# Substitutions in a minibinder against a Massilia recombinase domain-containing protein

The target was a recombinase domain-containing protein from unclassified Massilia.

Target sequence, possibly a single domain of the protein: MTKEITPKLAHFAAMNAIKIARADKFALSLQAQIEELKASELTPHQMAHELNERGYRTPRRHYWTYKSVQDVCARLDAITKTAVDTANAADATTSF

Starting minibinder sequence: SDEFEDDFGGYFPDEEDVKNRKLLQDLKEMVMNASAKKLLVIARILLKEHGMSKRQVRRFFRLMLPDDPKKLEMALEIVEAQ

This is the structural model for those sequences.
Amino acid sequence: MTKEITPKLAHFAAMNAIKIARADKFALSLQAQIEELKASELTPHQMAHELNERGYRTPRRHYWTYKSVQDVCARLDAITKTAVDTANAADATTSF
Amino acid sequence: SDEFEDDFGGYFPDEEDVKNRKLLQDLKEMVMNASAKKLLVIARILLKEHGMSKRQVRRFFRLMLPDDPKKLEMALEIVEAQ
């Protein structure tokens, strides 16, 4: 963690952070629905159909496809991994 | 390709994703822990040195501070005053 905003971090903020964080926010807004559908053991094609039938659309207002379902699932997995890695690092520090 | 190929802004997890998510986490922690003075410095750097509009900087702070409405209000007031 830096004490001040570095040129590298400022450049990342300007070029990348908004895009990544906005996509994460969208994926998290569907996390409960995605988890429900996975628990029902639906394939990505079946999940896309179900999301469309429930009136959900992608960020650009398109119908869901198996690819867009795979993409949102991969993003949720990546978000979860980062959260777990952060929590494990905090627990290791705290155990002293 | 068709209208379905890139609904998430073209960002897919890859080997750069681990590095990008580390940077994003570092940035979130910096903003969440920032004093009013530090928020001002961040806002000015983004506006003046990186050419972001006030609208873009406000969106940045909304995305960095989803769980701290009081600090978000402070950051947004700082941006408006610039």
């Amino acid at each position: 963690m830096t004490k001040e905003i570095t040129p590298k971090l400022a450049h990342f903020a300007a070029m990348n952070a908004i895009k990544i964080a906005r996509a994460d926010k969208f994926a998290l807004s569907l996390q409960a629905q995605i988890e429900e559908l996975k628990a029902s053991e639906l394939t990505p094609h079946q999940m896309a159909h179900e999301l469309n039938e429930r009136g959900y659309r992608t960020p650009r207002r398109h119908y869901w496809t198996y690819k867009s379902v795979q993409d949102v699932c991969a993003r949720l997995d990546a978000i979860t991994k980062t959260a777990v890695d952060t929590a494990n690092a905090a627990d290791a520090t705290t155990s002293f | 390709s068709d209208e379905f190929e890139d609904d998430f802004g073209g960002y897919f997890p890859d080997e750069e994703d681990v590095k990008n998510r580390k940077l994003l986490q570092d940035l979130k922690e910096m903003v969440m822990n920032a004093s009013a003075k530090k928020l001002l410095v961040i806002a000015r750097i983004l506006l003046k040195e990186h050419g972001m509009s006030k609208r873009q900087v406000r969106r940045f702070f909304r995305l960095m501070l989803p769980d701290d409405p009081k600090k978000l209000e402070m950051a947004l007031e700082i941006v408006e005053a610039q």

All structures and outcomes reflect a computational model's assessment of the interface, and none was measured in a laboratory.

## 1. L46Y

The first mutant introduced L46Y into the starting design, the initial reference. Binder Leu46, in helix 2, grazed target Ala10 and Ala13. Bearing this substitution, the binder was predicted to bind far less strongly. No reliable pose emerged, possibly because tyrosine was too large for the space beside these alanines.

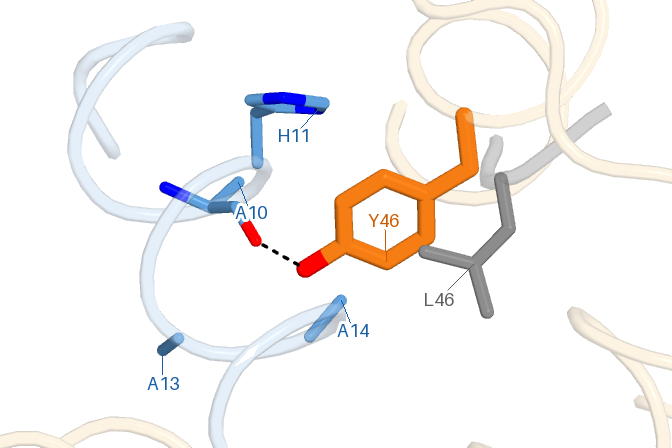
L46Y near target Ala10, His11, Ala13 and Ala14, with the old side chain gray, the new one orange and target residues blue. The close-ups each come from a single predicted structure, whose polar contacts are dashed; the discussion ignores those that don't recur across predictions.

## 2. E5W, K38W and L63W

Tryptophan replaced three binder residues. Loop residue Glu5 had no persistent contact, Lys38 in helix 2 hydrogen-bonded to the backbone of target Lys3, and Leu63 in helix 3 lay against target Ile18, Ala21 and Arg22. For this combination, modelled binding was much looser than for the reference. The binder could not be placed reliably. A lost hydrogen bond or crowding by the large rings may have contributed, but the effects were not separable.

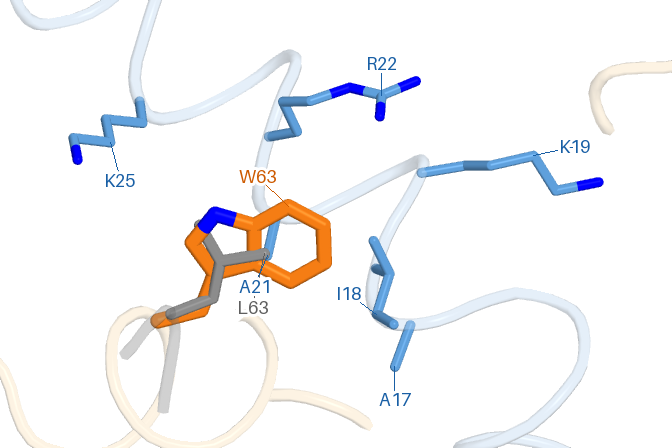
L63W superposed on the reference pose, near target Ile18, Ala21 and Arg22.

## 3. R59F

Binder Arg59, in helix 3, rested on target Ile18, close to the like charge of target Arg22. In the calculations, R59F appeared to compromise binding severely. The mutant had no well-defined pose despite losing a potential repulsion, suggesting that a flexible, polar side chain suited this site better than a rigid ring.

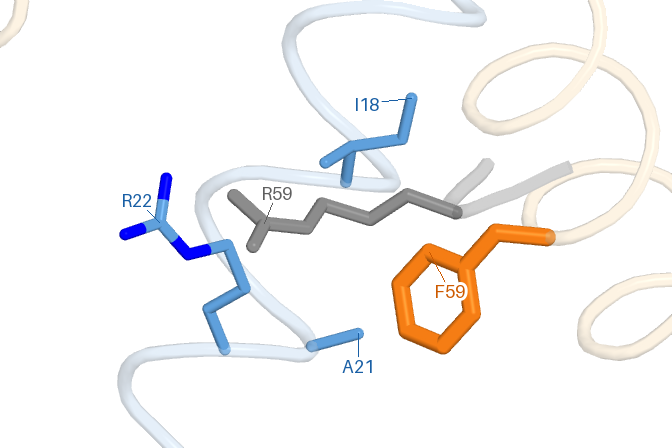
R59F beside target Ile18, Ala21 and Arg22.

## 4. M30W, N33M and K38H

In binder helix 1, Met30 contacted target Glu4 and Ile5, while Asn33 had no consistent partner. Binder Lys38 hydrogen-bonded to the target Lys3 backbone. Upon M30W, N33M and K38H, the complex was predicted to form far less readily, and the starting design remained the reference. The mutant's geometry was uncertain. Added bulk at position 30 or shorter reach at 38 could have disturbed the fit against the target's N-terminus.

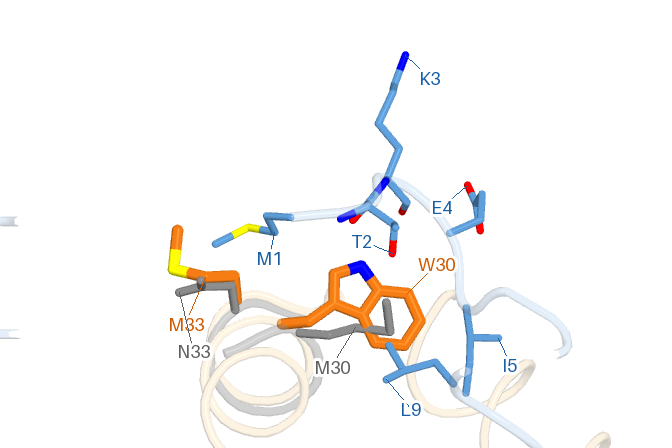
M30W and N33M superposed on the reference pose, near target Thr2, Lys3, Glu4 and Ile5.

## 5. E5K, D7E and H50E

In the binder's N-terminal loop, Glu5 lacked a stable partner, while Asp7 contacted target Thr58 and Arg60 and hydrogen-bonded to target His62. Binder His50, in helix 2, lay on target Ala10, His11 and Ala14. With E5K, D7E and H50E, the binder was predicted to bind more strongly and became the reference.

Binder Glu50 kept the histidine's partners and added a hydrogen bond to target His11, and binder Leu46 settled against target Ala10. Binder Glu7 retained target Arg60 and His62 but not Thr58, and binder Lys5 remained unengaged. A carboxylate pairing with histidine plausibly helped, although no substitution was tested alone.

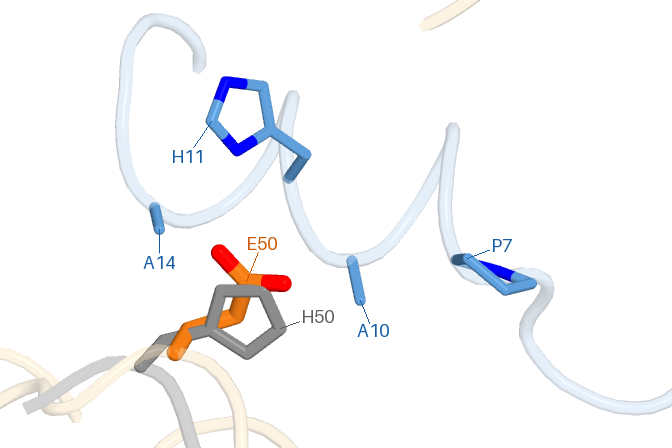
H50E among target Pro7, Ala10, His11 and Ala14.

## 6. M30Q

In the new reference, binder Met30 touched target Glu4, Ile5 and Leu9. As for M30Q, computed binding was far looser. No dependable pose was found. Glutamine is similar to methionine in length but polar, so the result suggested a need for nonpolar contact with the two aliphatic target residues.

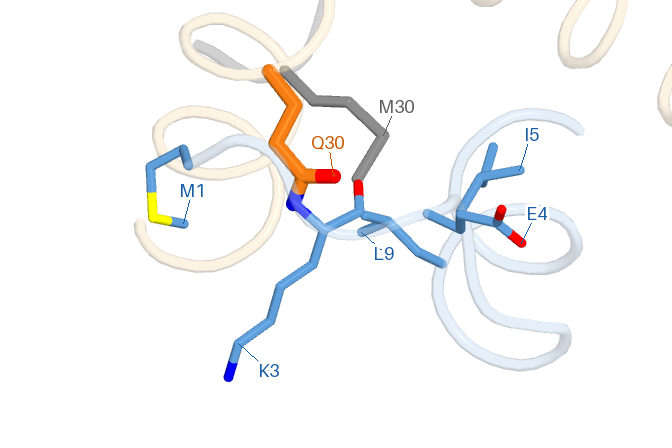
M30Q superposed on the reference pose, near target Glu4, Ile5 and Leu9.

## 7. R21S

Binder Arg21, in helix 1, formed a salt bridge with target Asp24 and touched target Ala78, near the positive charge of target Arg75. According to the model, R21S appeared to weaken binding greatly. The binder's placement was unresolved. Short, neutral serine cannot form the salt bridge, which probably mattered more than relief of charge repulsion.

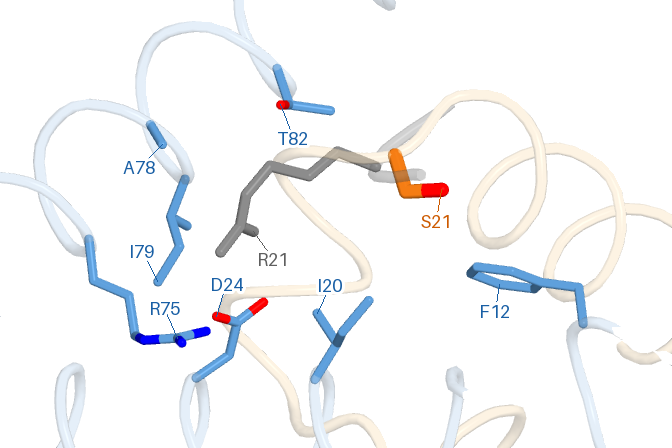
R21S superposed on the reference pose, near target Asp24, Arg75 and Ala78.

## 8. E3N, Y11W and R21Y

In the binder's N-terminal loop, Glu3 made no lasting contact, and Tyr11 lay against target Ala74, Arg75 and Ala78. Binder Arg21 paired with target Asp24. Upon E3N, Y11W and R21Y, the complex was expected to form much less readily. No credible pose resulted. Removing the salt bridge may have sufficed, as with R21S, leaving the other substitutions' effects unknown.

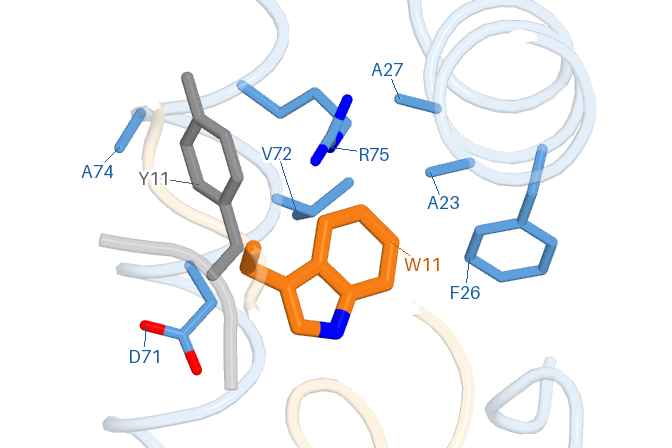
Y11W near target Phe26, Asp71, Ala74 and Arg75.

## 9. E50R

Binder Glu50 contacted target Ala10, His11 and Ala14, with a hydrogen bond to the histidine. Carrying E50R, the binder was predicted to bind far less strongly. Arg50 touched only target His11, without the hydrogen bond. Elsewhere, binder Phe12 gained contact with target Asp71, and binder Tyr11 lost target Ala74. The long, cationic side chain apparently fitted this patch less well than glutamate.

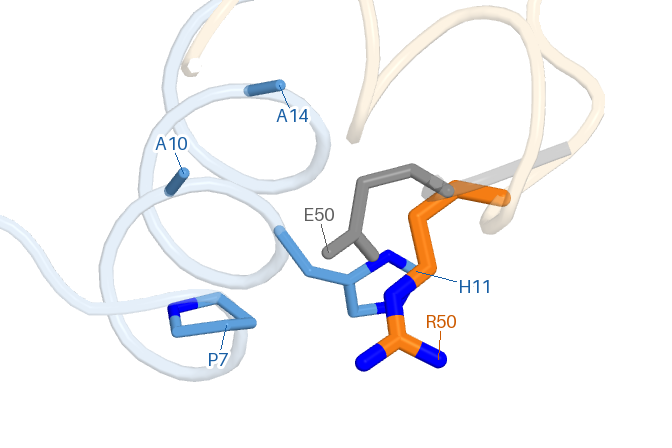
E50R beside target Pro7, Ala10, His11 and Ala14.

## 10. P13L, R21N and L23G

Binder loop residue Pro13 brushed target Ala74. In binder helix 1, Arg21 paired with target Asp24, and Leu23 sat against target Lys8, Leu9 and Phe12. For P13L, R21N and L23G together, modelled binding was looser than for the reference.

The pose shifted. Binder Leu13 met target Phe12, Met15, Asn16 and Lys19, with a backbone hydrogen bond to Asn16. Binder Phe12 reached target Phe12 and Asn16, and binder Asp14 formed a salt bridge with target Lys19. However, binder Asn21 and Gly23 only skimmed the target, and binder Tyr11, Asn20 and Leu24 lost target Ala74, Phe12 and Ala17, respectively. The new loop contacts seemingly did not compensate for those surrendered by helix 1.

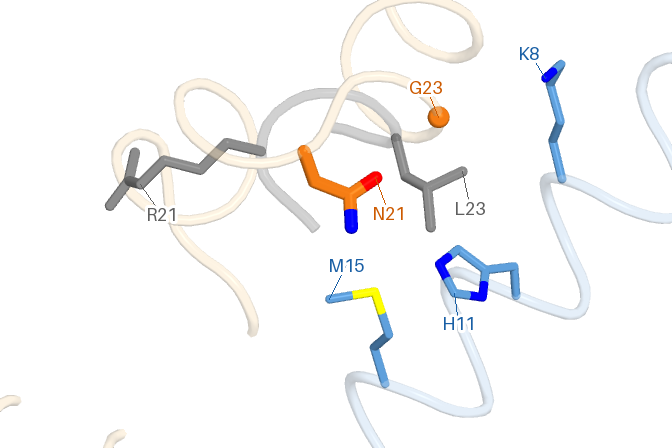
R21N and L23G near target Lys8, His11 and Met15, with the reference binder superposed on the new pose.

## 11. E3D, E7D and R21Q

Binder Glu3 had no regular partner, binder Glu7 engaged target Arg60 and His62, and binder Arg21 bridged to target Asp24. In the calculations, E3D, E7D and R21Q appeared to impair binding severely. New contacts could not be assigned. Loss of the salt bridge was again a plausible cause, as the other substitutions preserved charge, but it was not isolated.

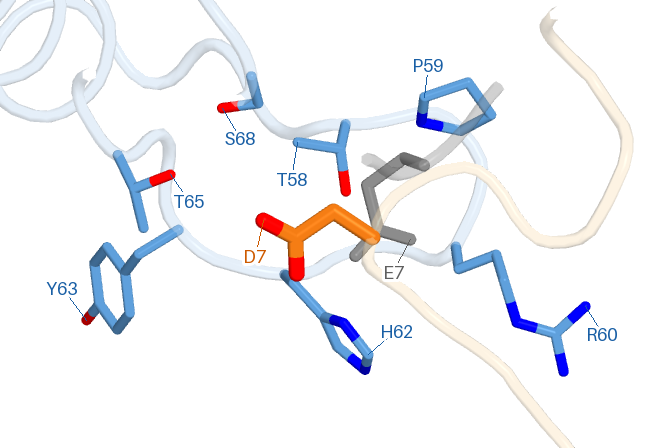
E7D near target Thr58, Pro59, Arg60 and His62.

## 12. L27M

Binder Leu27, in helix 1, rested on target Ala13. Upon L27M, the complex was predicted to form far less readily. No trustworthy pose was obtained. Both residues are hydrophobic, so leucine's branched shape may have provided a fit that linear, flexible methionine could not.

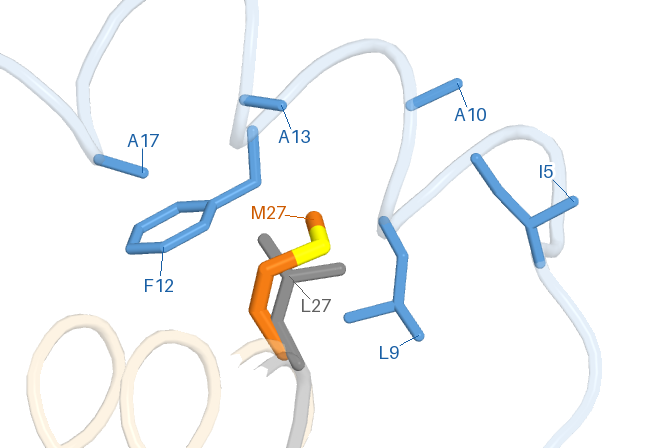
L27M among target Leu9, Phe12 and Ala13.

## 13. E7G

Binder loop residue Glu7 touched target Arg60 and hydrogen-bonded to target His62. Bearing E7G, the binder was predicted to bind more strongly and became the reference. Gly7 made no persistent contact, so the contacts did not explain the gain. Glycine may have allowed the loop a more favorable backbone conformation.

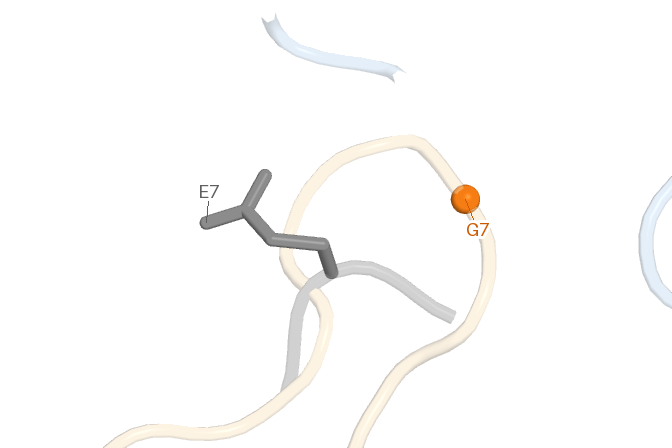
E7G with the previous binder superposed on the new pose and no target residue near enough to be drawn.

## 14. L27M in the Gly7 background

In this reference, binder Leu27 contacted target Leu9 and Phe12 as well as Ala13. For L27M in this background, computed binding was much looser. The pose was again indeterminate. The same result in two backgrounds supported the inference that shape mattered here beyond hydrophobicity.

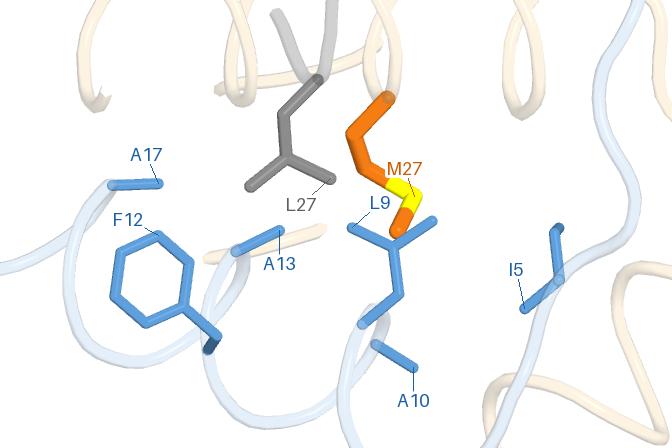
L27M near target Leu9, Phe12 and Ala13.

## 15. D2T, L24F and F60L

Binder loop residue Asp2 had no stable contact. Binder Leu24, in helix 1, lay against target Phe12, Ala17 and Ile20, and binder Phe60, in helix 3, against target Ala13 and Ile18. According to the model, D2T, L24F and F60L appeared to compromise binding heavily. No reliable arrangement emerged. Crowding at position 24 or a cavity at 60 was possible, but the two could not be distinguished.

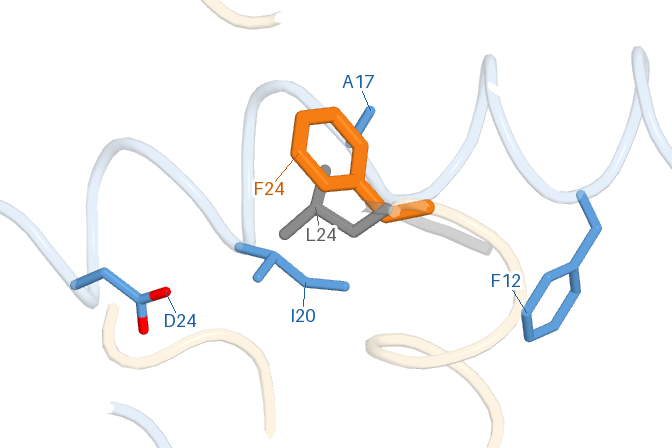
L24F beside target Phe12, Ala17, Ile20 and Asp24.

## 16. L23K, L24E and E29L

In binder helix 1, Leu23 and Leu24 together covered target Lys8, Leu9, Phe12, Ala17 and Ile20, while Glu29 made glancing contact with target Thr86. Upon L23K, L24E and E29L, the complex was expected to form far less readily. The binder had no settled position, probably because charged side chains were poorly matched to this largely nonpolar surface.

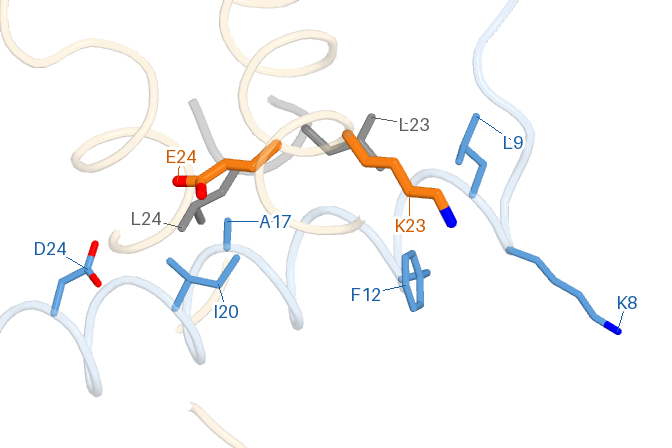
L24E and L23K near target Lys8, Leu9, Phe12, Ala17 and Ile20.

## 17. Y11W, L23G and R59K

Binder Tyr11 contacted target Asp71, Ala74, Arg75 and Ala78. Binder Leu23 met target Lys8, Leu9 and Phe12, and binder Arg59 met target Ile18 and Arg22. With Y11W, L23G and R59K, the binder was predicted to bind far less strongly. Its contacts could not be established. Glycine removes leucine's packing surface and tends to destabilize helices, although either accompanying substitution could also have contributed.

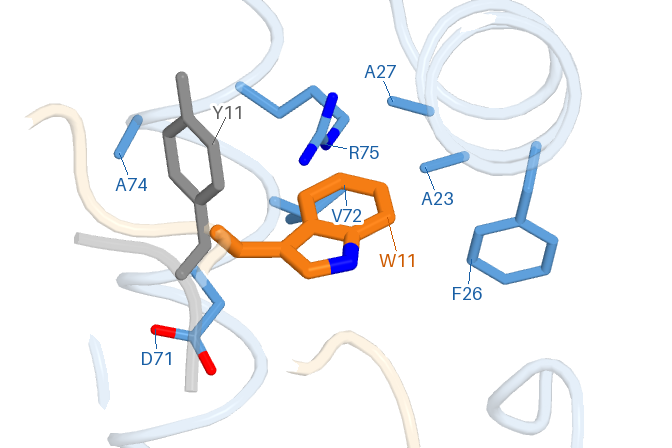
Y11W near target Phe26, Asp71, Ala74 and Arg75.

## Final design and interface preferences

The best design was mutant 13, which differed from the start by E5K, D7G (by way of glutamate) and H50E. It was predicted to bind far better than the starting design, and its interface was modelled with confidence.

Final sequence: SDEFKDGFGGYFPDEEDVKNRKLLQDLKEMVMNASAKKLLVIARILLKEEGMSKRQVRRFFRLMLPDDPKKLEMALEIVEAQ

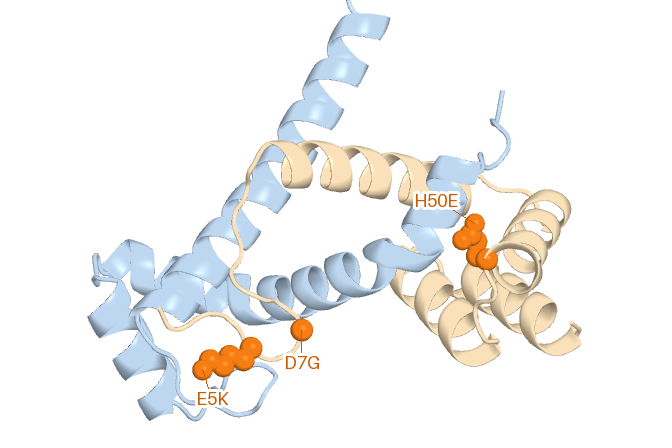
The final complex, with the target pale blue, the binder pale orange and side chains differing from the start as orange spheres.

The predictions favored closely fitted nonpolar side chains along the target's N-terminal segment and first helix. Binder Leu23, Leu24, Leu27 and Met30 covered target Ile5, Leu9, Phe12, Ala13, Ala17 and Ile20. Binder Leu46 met target Ala10, and binder Phe60 and Leu63 met target Ile18. Single substitutions supported leucine at 27 and 46 and methionine at 30. Evidence for the others, and for binder Tyr11 against target Ala74 and Arg75, came only from combined substitutions.

The favored polar residues were binder Arg21, paired with target Asp24, and binder Glu50, hydrogen-bonded to target His11. The best design also retained Lys38 at the target Lys3 backbone and Arg59 against target Ile18. At binder position 7, glycine was preferred to glutamate despite the loss of a hydrogen bond.

The predictions argued against tyrosine at binder position 46, phenylalanine at 59, glutamine at 30, arginine at 50, loss of arginine at 21 and even the conservative change to methionine at 27. Less directly, they also disfavored charged residues in place of the leucines at 23 and 24, and glycine at 23.